# Reading the interface between a minibinder and an Alcanivorax hydroxylase domain

The starting design is a 65-residue minibinder that lays its second strand alongside a strand of its target, an aspartyl/asparaginyl/proline hydroxylase domain-containing protein from an unclassified Alcanivorax. None of these binders has been made or assayed, so every structure and binding effect is a prediction.

Target sequence: MFIPTSQFTFLQTIRRQHKKIACEFRRAYKESQYIQEIVNAGMGIDTHLKNWVFENGLREDQAGYNVRQGDHTALVIYKKGETITEIEAMNLLPLTTSLLDKVPGVFFAAISVLGPNATLKEHTHTRQHYVYHLLLEDLINGCCEMQCNGHKKELRNAGDEIMFDYSYRHSVKNHAQNRRINLMIDFLPCK

Starting binder: GKRMKTIYIVAVKMFDKDGDLLASLYPPYRKKSRAEATKEEYKRKKYSPDVTRVDLEIIELEVEE

This is the structural model for those sequences.
């Protein structure tokens, strides 16, 4: 089920800052080797992650995942109970971290990247919480379409947002020519 | 002399019965003990029935401070 964001003033505050959040992420991406490694892991040419998968006990015949269909990565920037010094990315994203501190019931956040033409197939989860997505970069020649509980919503321009209940079946397809880069926030709504 | 530090990245990849990726997560940690705790957390986690395989690894990456 898609959830209207207008009920949550703290999300409106975050949305208004989307350009600054995007600028902060771009700077962190340019300056940090591990952020580059994580963000580019789903581009199908990330030899560092591919090599560690094979070296750490996965045989080549078990690595049959569809890279283009699974071309997704998420830089985790917040987990409940962890301080800024425990998740290294929090040190590089101080504005975004300070905005997350204002989200009641936040327990997880990431910069979620979905490659061009990539699909995350329809699935459901046993946990119920709200997932907020804020698009950080304009999409080129297409949109990113999310389906949830038989309904559709689209992201296209930086600052576009979607929120849904995680317990409903959902899927996403990036129809654009560039990567879809979102701030993703998981939170339990206070009543 | 450049100063180097080690970043410990927990790579979490969730796959369905067809081998298609449903999600991936990469929490980066300054301390190895936190990365190991996170890997253990994801090992014990209850996943959706759609998830049939979860790949969990810790990547050690040396980077400039």
């Amino acid at each position: 089920m898609f959830i209207p964001t207008s009920q949550f003033t703290f999300l409106q505050t975050i949305r208004r800052q989307h350009k600054k959040i995007a600028c902060e992420f771009r700077r962190a991406y340019k300056e940090s080797q591990y952020i580059q490694e994580i963000v580019n892991a789903g581009m199908g040419i990330d030899t560092h992650l591919k090599n560690w998968v094979f070296e750490n006990g996965l045989r080549e015949d078990q690595a049959g995942y569809n890279v283009r269909q699974g071309d997704h990565t998420a830089l985790v920037i917040y987990k409940k109970g962890e301080t800024i010094t425990e998740i290294e990315a929090m040190n590089l994203l101080p504005l975004t971290t300070s905005l997350l501190d204002k989200v009641p019931g936040v327990f997880f956040a990431a910069i979620s990247v979905l490659g061009p033409n990539a699909t995350l197939k329809e699935h459901t989860h046993t946990r119920q919480h709200y997932v907020y997505h804020l698009l950080l970069e304009d999409l080129i020649n297409g949109c990113c379409e999310m389906q949830c509980n038989g309904h559709k919503k689209e992201l296209r321009n930086a600052g576009d947002e979607i929120m849904f209940d995680y317990s409903y079946r959902h899927s996403v397809k990036n129809h654009a020519q560039n990567r879809r880069i979102n701030l993703m926030i998981d939170f339990l709504p206070c009543k | 002399g450049k100063r180097m530090k080690t970043i410990y990245i927990v790579a979490v990849k969730m796959f369905d019965k067809d081998g298609d990726l449903l999600a991936s997560l990469y929490p980066p940690y300054r301390k190895k003990s936190r990365a190991e705790a996170t890997k253990e957390e994801y090992k014990r986690k209850k996943y959706s029935p759609d998830v049939t395989r979860v790949d969990l690894e810790i990547i050690e990456l040396e980077v400039e401070e």

At the centre, binder Ser24 and Tyr26 form backbone hydrogen bonds with target Ala74 and Val76. On one side, the binder's first and third strands meet a target helix bearing Gln33, Tyr34, Glu37 and Ile38, while basic side chains reach the acidic patch of target Glu82, Glu86 and Glu88. On the other, aspartates in the binder's loops pair with target Lys121 and Arg169.

All replacements are in the binder. Each mutant is compared with the parent sequence, meaning the best design so far. Replacements come in pairs, so the contribution of either one can only be inferred.

## The rim of the interface

The first mutant, R30M with D50A, is far less likely to bind, by the model. In the parent sequence, Arg30 forms a salt bridge with target Glu88, and Asp50 forms one with target Arg169 while hydrogen bonding to the target backbone at Thr124. The mutant cannot be placed reliably, but neither methionine nor alanine can keep those charge pairs, which is a plausible cause.

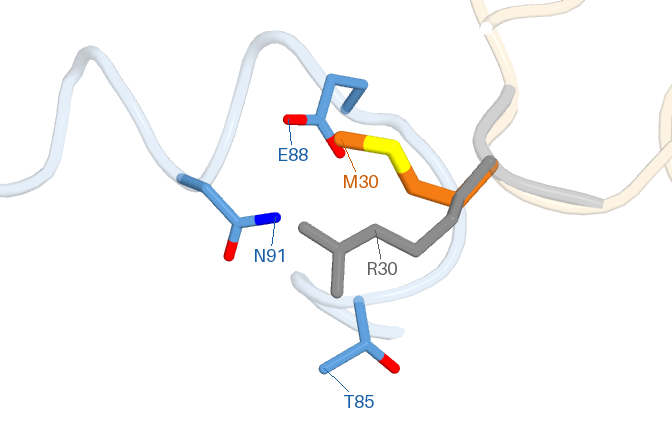
R30M overlaid on the parent's pose, with the old side chain in gray, the new one in orange, and target Thr85, Glu88 and Asn91 in blue. The close-ups each come from a single predicted structure, whose polar contacts are dashed; the text goes by what most predictions agree on, which may be fewer bonds.

Combining S48K and E57T is predicted to weaken binding sharply. Binder Ser48 hydrogen bonds to the backbone of target Thr124 and rests against His125, whereas binder Glu57 has no consistent partner. No dependable complex emerges, though a long, positive lysine may fit poorly where a small hydroxyl meets the backbone.

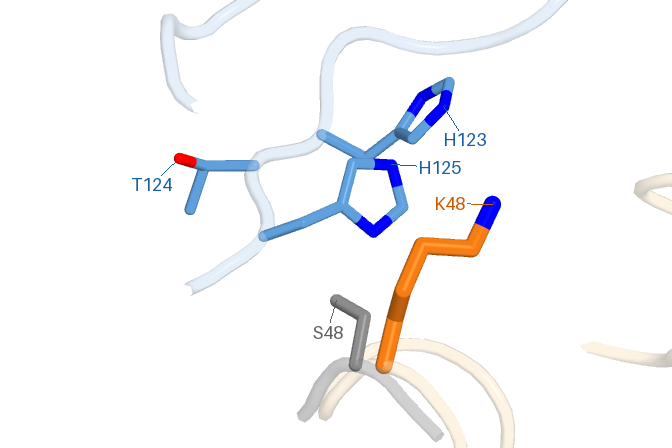
S48K beside target His123, Thr124 and His125.

I9M with T38Y also makes binding much less likely in the model. Binder Ile9 leans on target Ile38, and binder Thr38 only grazes target Lys79 and Glu82. Flexible methionine might fit less snugly, or tyrosine might crowd the charged surface, but the mutant's position is too uncertain to tell.

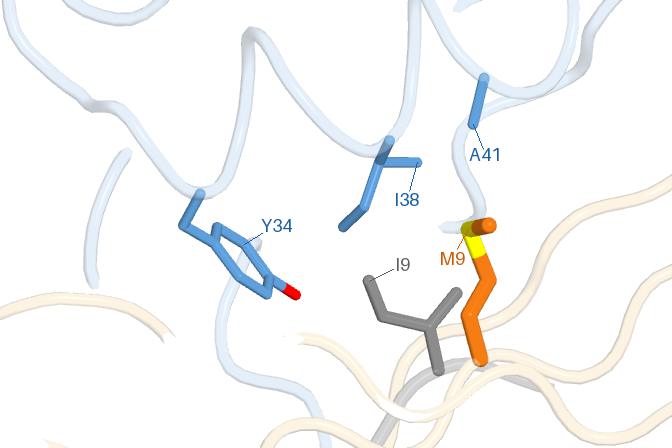
I9M near target Tyr34, Ile38 and Ala41.

## The paired strand and its neighbours

Y26K together with R34K is predicted to strengthen binding, and both enter the parent sequence. Binder Lys26 retains the strand pairing and the contacts with target Ile38 and Ala41, and adds a hydrogen bond to Thr73. Lysine may suit this spot because it has a hydrocarbon stem and a polar tip. Binder Lys34 keeps arginine's salt bridge to target Glu86 but gives up the one to Glu82, and binder Tyr29 loses touch with target Ile87.

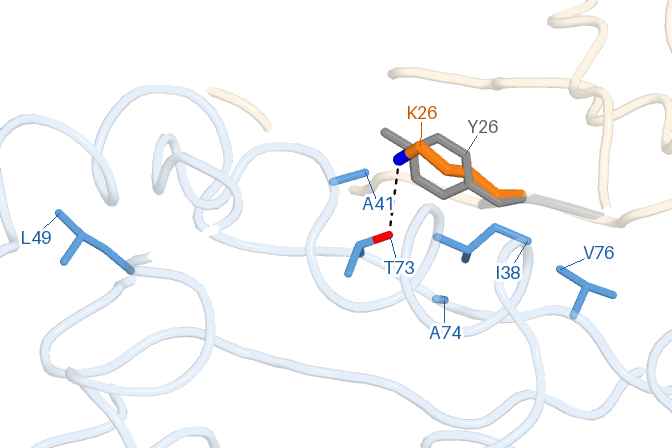
Y26K among target Ile38, Ala41, Thr73, Ala74 and Val76.

A large drop in predicted binding follows L22A and E62L. Binder Leu22 lies against target Lys121 and His123, while binder Glu62 merely brushes target Gln33. The model finds no convincing arrangement for this mutant. Alanine probably cannot cover the surface that leucine does, although an effect of position 62 is not excluded.

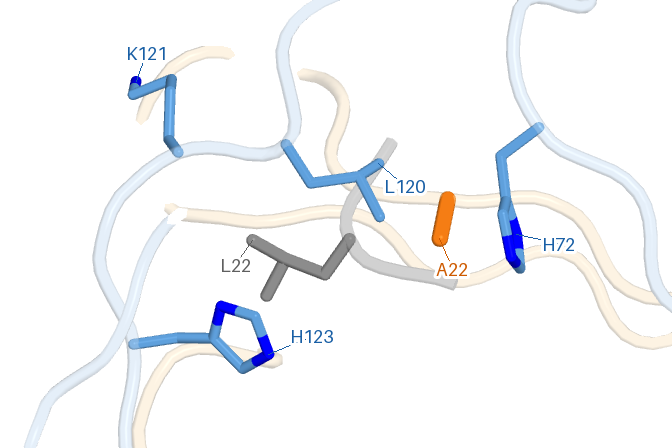
L22A overlaid on the parent's pose, near target His72, Leu120, Lys121 and His123.

With K26M and Y29H, the design is far less likely to bind, by the model. Methionine lacks the amino group with which binder Lys26 can bond to target Thr73, and histidine may fall short of target Glu82, the hydrogen-bond partner of binder Tyr29. Both explanations are tentative because the mutant has no trustworthy placement.

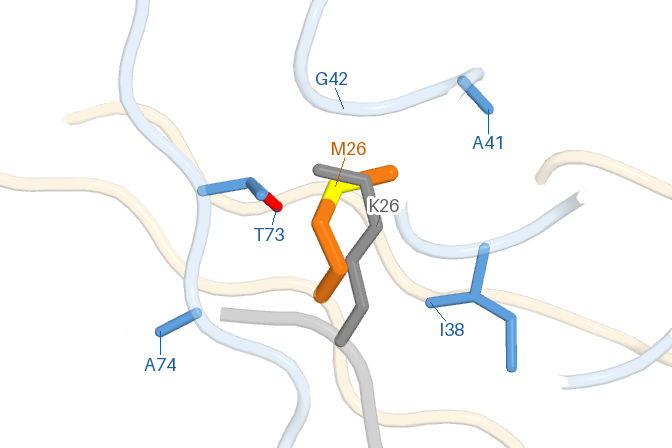
K26M beside target Ile38, Ala41, Gly42, Thr73 and Ala74.

The pair L21I and E41D is predicted to weaken binding greatly. In the parent sequence, Leu21 touches target His72 and Glu41 forms a salt bridge with target Lys79. The new contacts are unresolved, but even conservative replacements alter geometry: aspartate is one carbon shorter than glutamate, and isoleucine branches closer to the backbone than leucine.

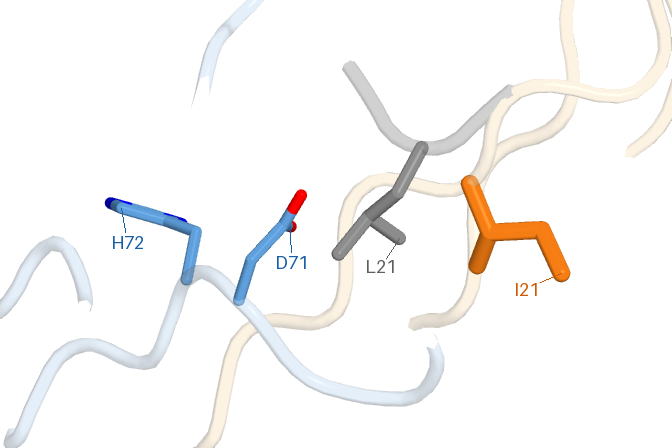
L21I overlaid on the parent's pose, next to target Asp71 and His72.

K5M with P27F raises the modelled likelihood of binding, and this mutant becomes the parent sequence. Where binder Pro27 touches only target Val76, phenylalanine also reaches Lys79 and Phe108. Its broad ring plausibly covers more of this largely nonpolar patch. Binder Met5 loses the salt bridge to target Glu88 and finds no stable partner, while binder Arg30 settles against that glutamate.

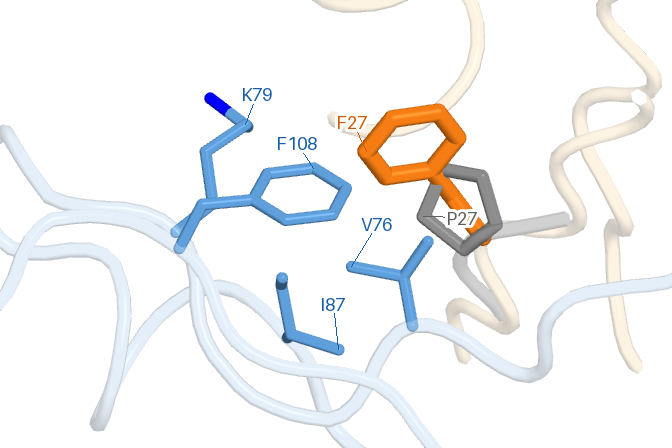
P27F among target Val76, Lys79, Ile87 and Phe108.

Binding is predicted to weaken with K26I and L61V. Binder Ile26 keeps the strand pairing and adds contacts with target Gly42, Thr73 and Leu75. However, the shorter binder Val61 loses target Tyr34, as does binder Pro28, although binder Met5 now reaches it. Poorer coverage of that tyrosine may outweigh the gains, so added contacts alone are an unreliable guide.

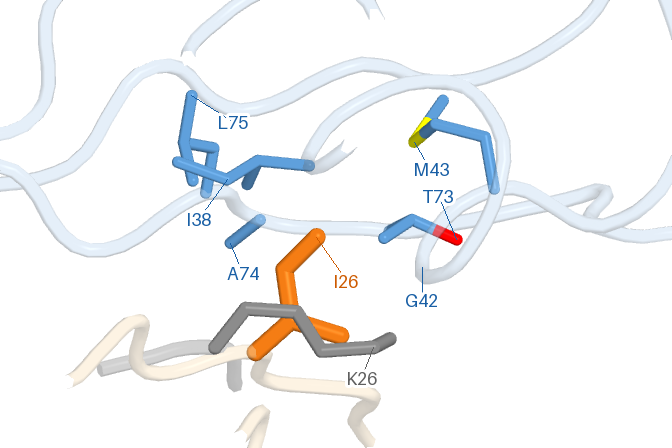
K26I beside target Ile38, Gly42, Thr73 and Leu75.

The mutant carrying D20N and F27I is less likely to bind, by the model. Neutral binder Asn20 still touches target Lys121 but cannot form the salt bridge. Binder Ile27 retains target Val76 and loses Lys79 and Phe108. Either the missing charge or the shorter reach could be responsible.

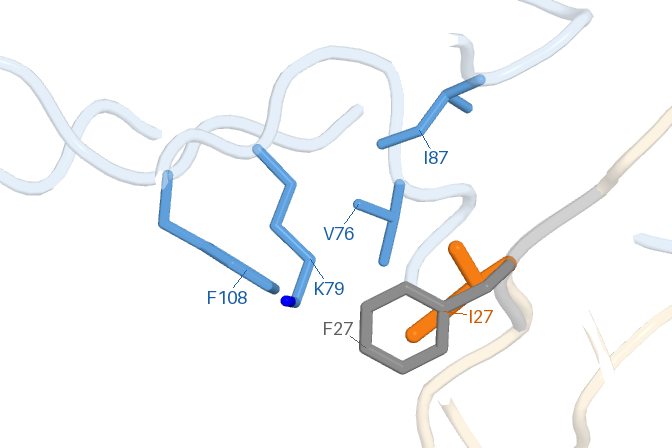
F27I near target Val76, Lys79, Ile87 and Phe108.

S24D plus K26L is predicted to weaken binding severely. Binder Asp24 keeps the backbone bond to target Ala74 and touches Thr73, but loses serine's hydrogen bonds with target His72. Binder Leu26 stays paired and adds target Gly42, while binder Leu61 slips off target Tyr34. A carboxylate may be a poor substitute for a hydroxyl here, since it cannot donate a hydrogen bond.

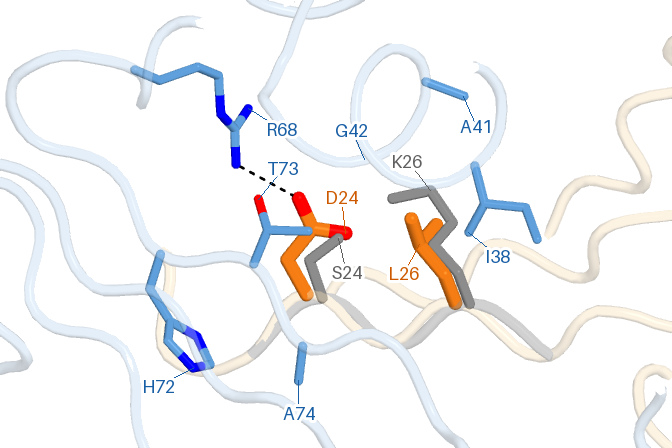
K26L and S24D with target Ile38, Gly42, His72, Thr73 and Ala74.

## The target helix and the surfaces flanking the strand

L61M and V63S make binding more likely in the model, and both are carried forward. Binder Met61 extends leucine's contacts with target Tyr34 and Glu37 to include Gln33. Binder Ser63 exchanges valine's contact with target Gln33 for one with Tyr34 and hydrogen bonds to that residue's backbone. A long, flexible side chain and a small polar one seem to complement this end of the helix.

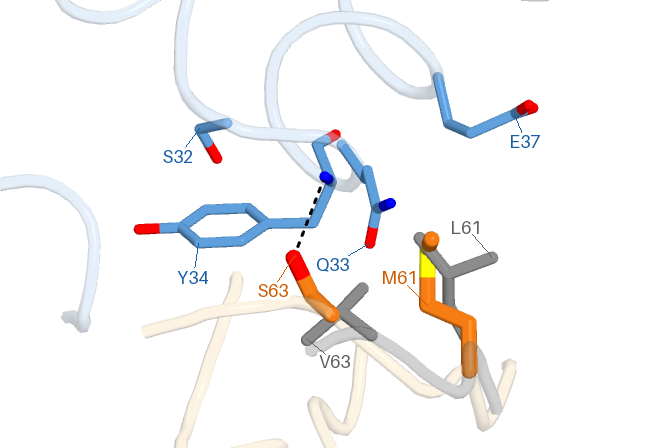
L61M and V63S against target Ser32, Gln33, Tyr34 and Glu37.

For Y29K with Y42G, the prediction is much weaker binding. In the parent sequence, Tyr29 now rests on target Glu86 and Ile87, and Tyr42 on target Lys79. The mutant adopts no reliable position. Losing both rings may remove useful surface, and glycine may also destabilize the binder's helix.

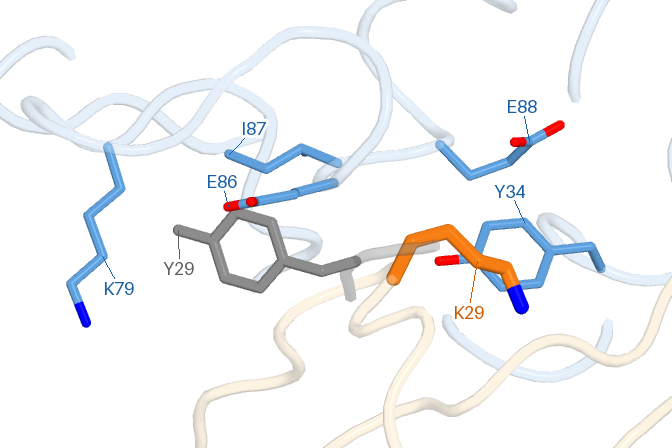
Y29K near target Tyr34, Lys79, Glu86, Ile87 and Glu88.

M5F combined with L22K lowers the modelled chance of binding. Binder Phe5 meets target Tyr34, which methionine only skims. Binder Lys22 keeps target His123 and hydrogen bonds to the target backbone at Lys121 and Glu122, but loses leucine's close fit against Lys121. The contacts do not clearly explain the result, though placing a positive charge beside a target lysine may carry a cost.

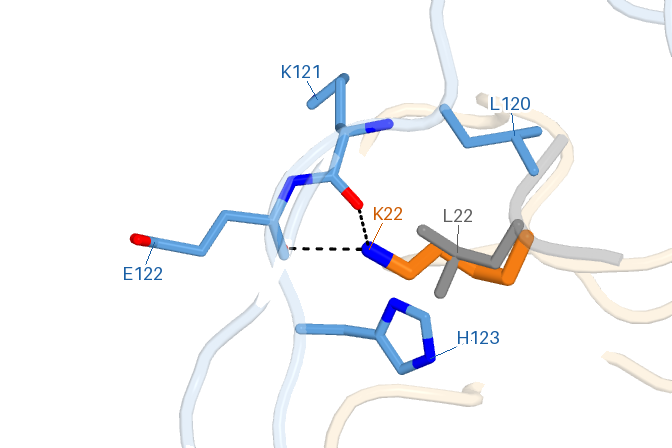
L22K beside target Leu120, Lys121, Glu122 and His123.

D16Y and D50Q are together predicted to weaken binding. Binder Tyr16 touches and hydrogen bonds to target Lys121 and His123, and binder Gln50 preserves the contacts with target His123 and Thr124. Yet both aspartates' salt bridges, to target Lys121 and Arg169, disappear. Neutral contacts apparently do not make up for charge on this basic surface.

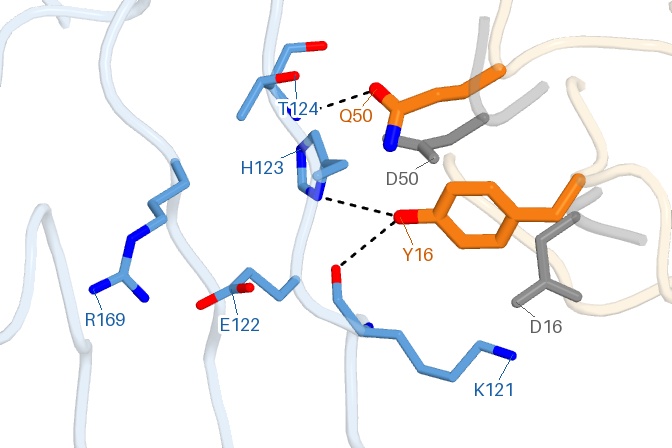
D50Q and D16Y with target Lys121, His123, Thr124 and Arg169.

The F27M and M61L mutant is less likely to bind, by the model. Binder Met27 reaches target Val76 and Lys79 but misses Phe108. Binder Leu61 loses target Gln33, and binder Ser63 no longer bonds to the backbone of target Tyr34. A regained contact between binder Ser48 and target His125 seems insufficient to compensate.

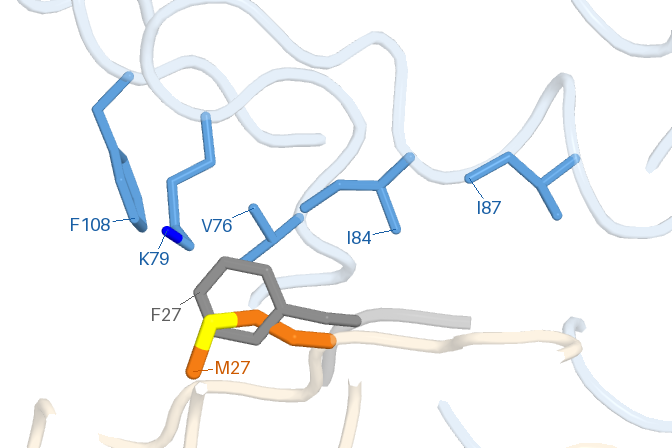
F27M among target Val76, Lys79, Ile84, Ile87 and Phe108.

## The whole interface

The best design carries K5M, Y26K, P27F, R34K, L61M and V63S. By the model, it is far more likely to bind than the starting design, and its interface is predicted with confidence.

Final binder: GKRMMTIYIVAVKMFDKDGDLLASLKFPYRKKSKAEATKEEYKRKKYSPDVTRVDLEIIEMESEE

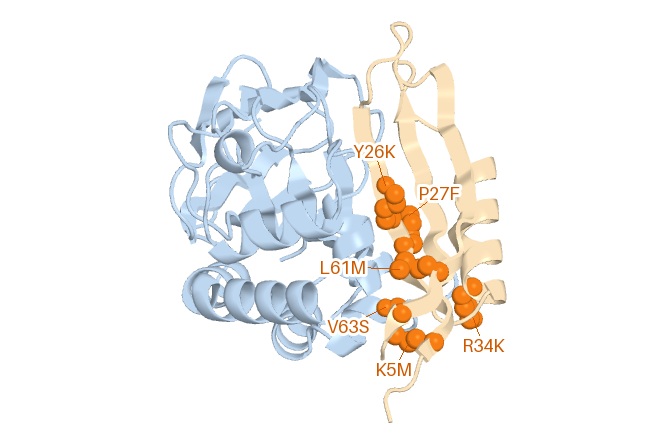
The final complex, with the target in pale blue, the binder in pale orange and the side chains that differ from the start as orange spheres.

The predictions favor a binder strand paired with target Ala74 and Val76, carrying a small serine at position 24, lysine at 26 and an aromatic ring at 27 that reaches target Phe108. Against the target helix, they favor nonpolar Ile9, Pro28 and Met61 on the binder, with Ser63 supplying a hydrogen bond.

Around this core, the favored design matches charges. Binder aspartates 16, 18 and 20 face target Lys121, binder Asp50 faces target Arg169, and binder Glu41 faces target Lys79. Binder Arg30 and Lys34 meet target Glu88 and Glu86. The binder also keeps Leu22, Ser48 and the rings of Tyr29 and Tyr42.

Although no replacement is examined alone, the predictions argue against neutralizing the binder's acidic loops, adding charge at positions 22, 24 or 48, placing a nonpolar aliphatic residue at 26, or giving up the ring at 27.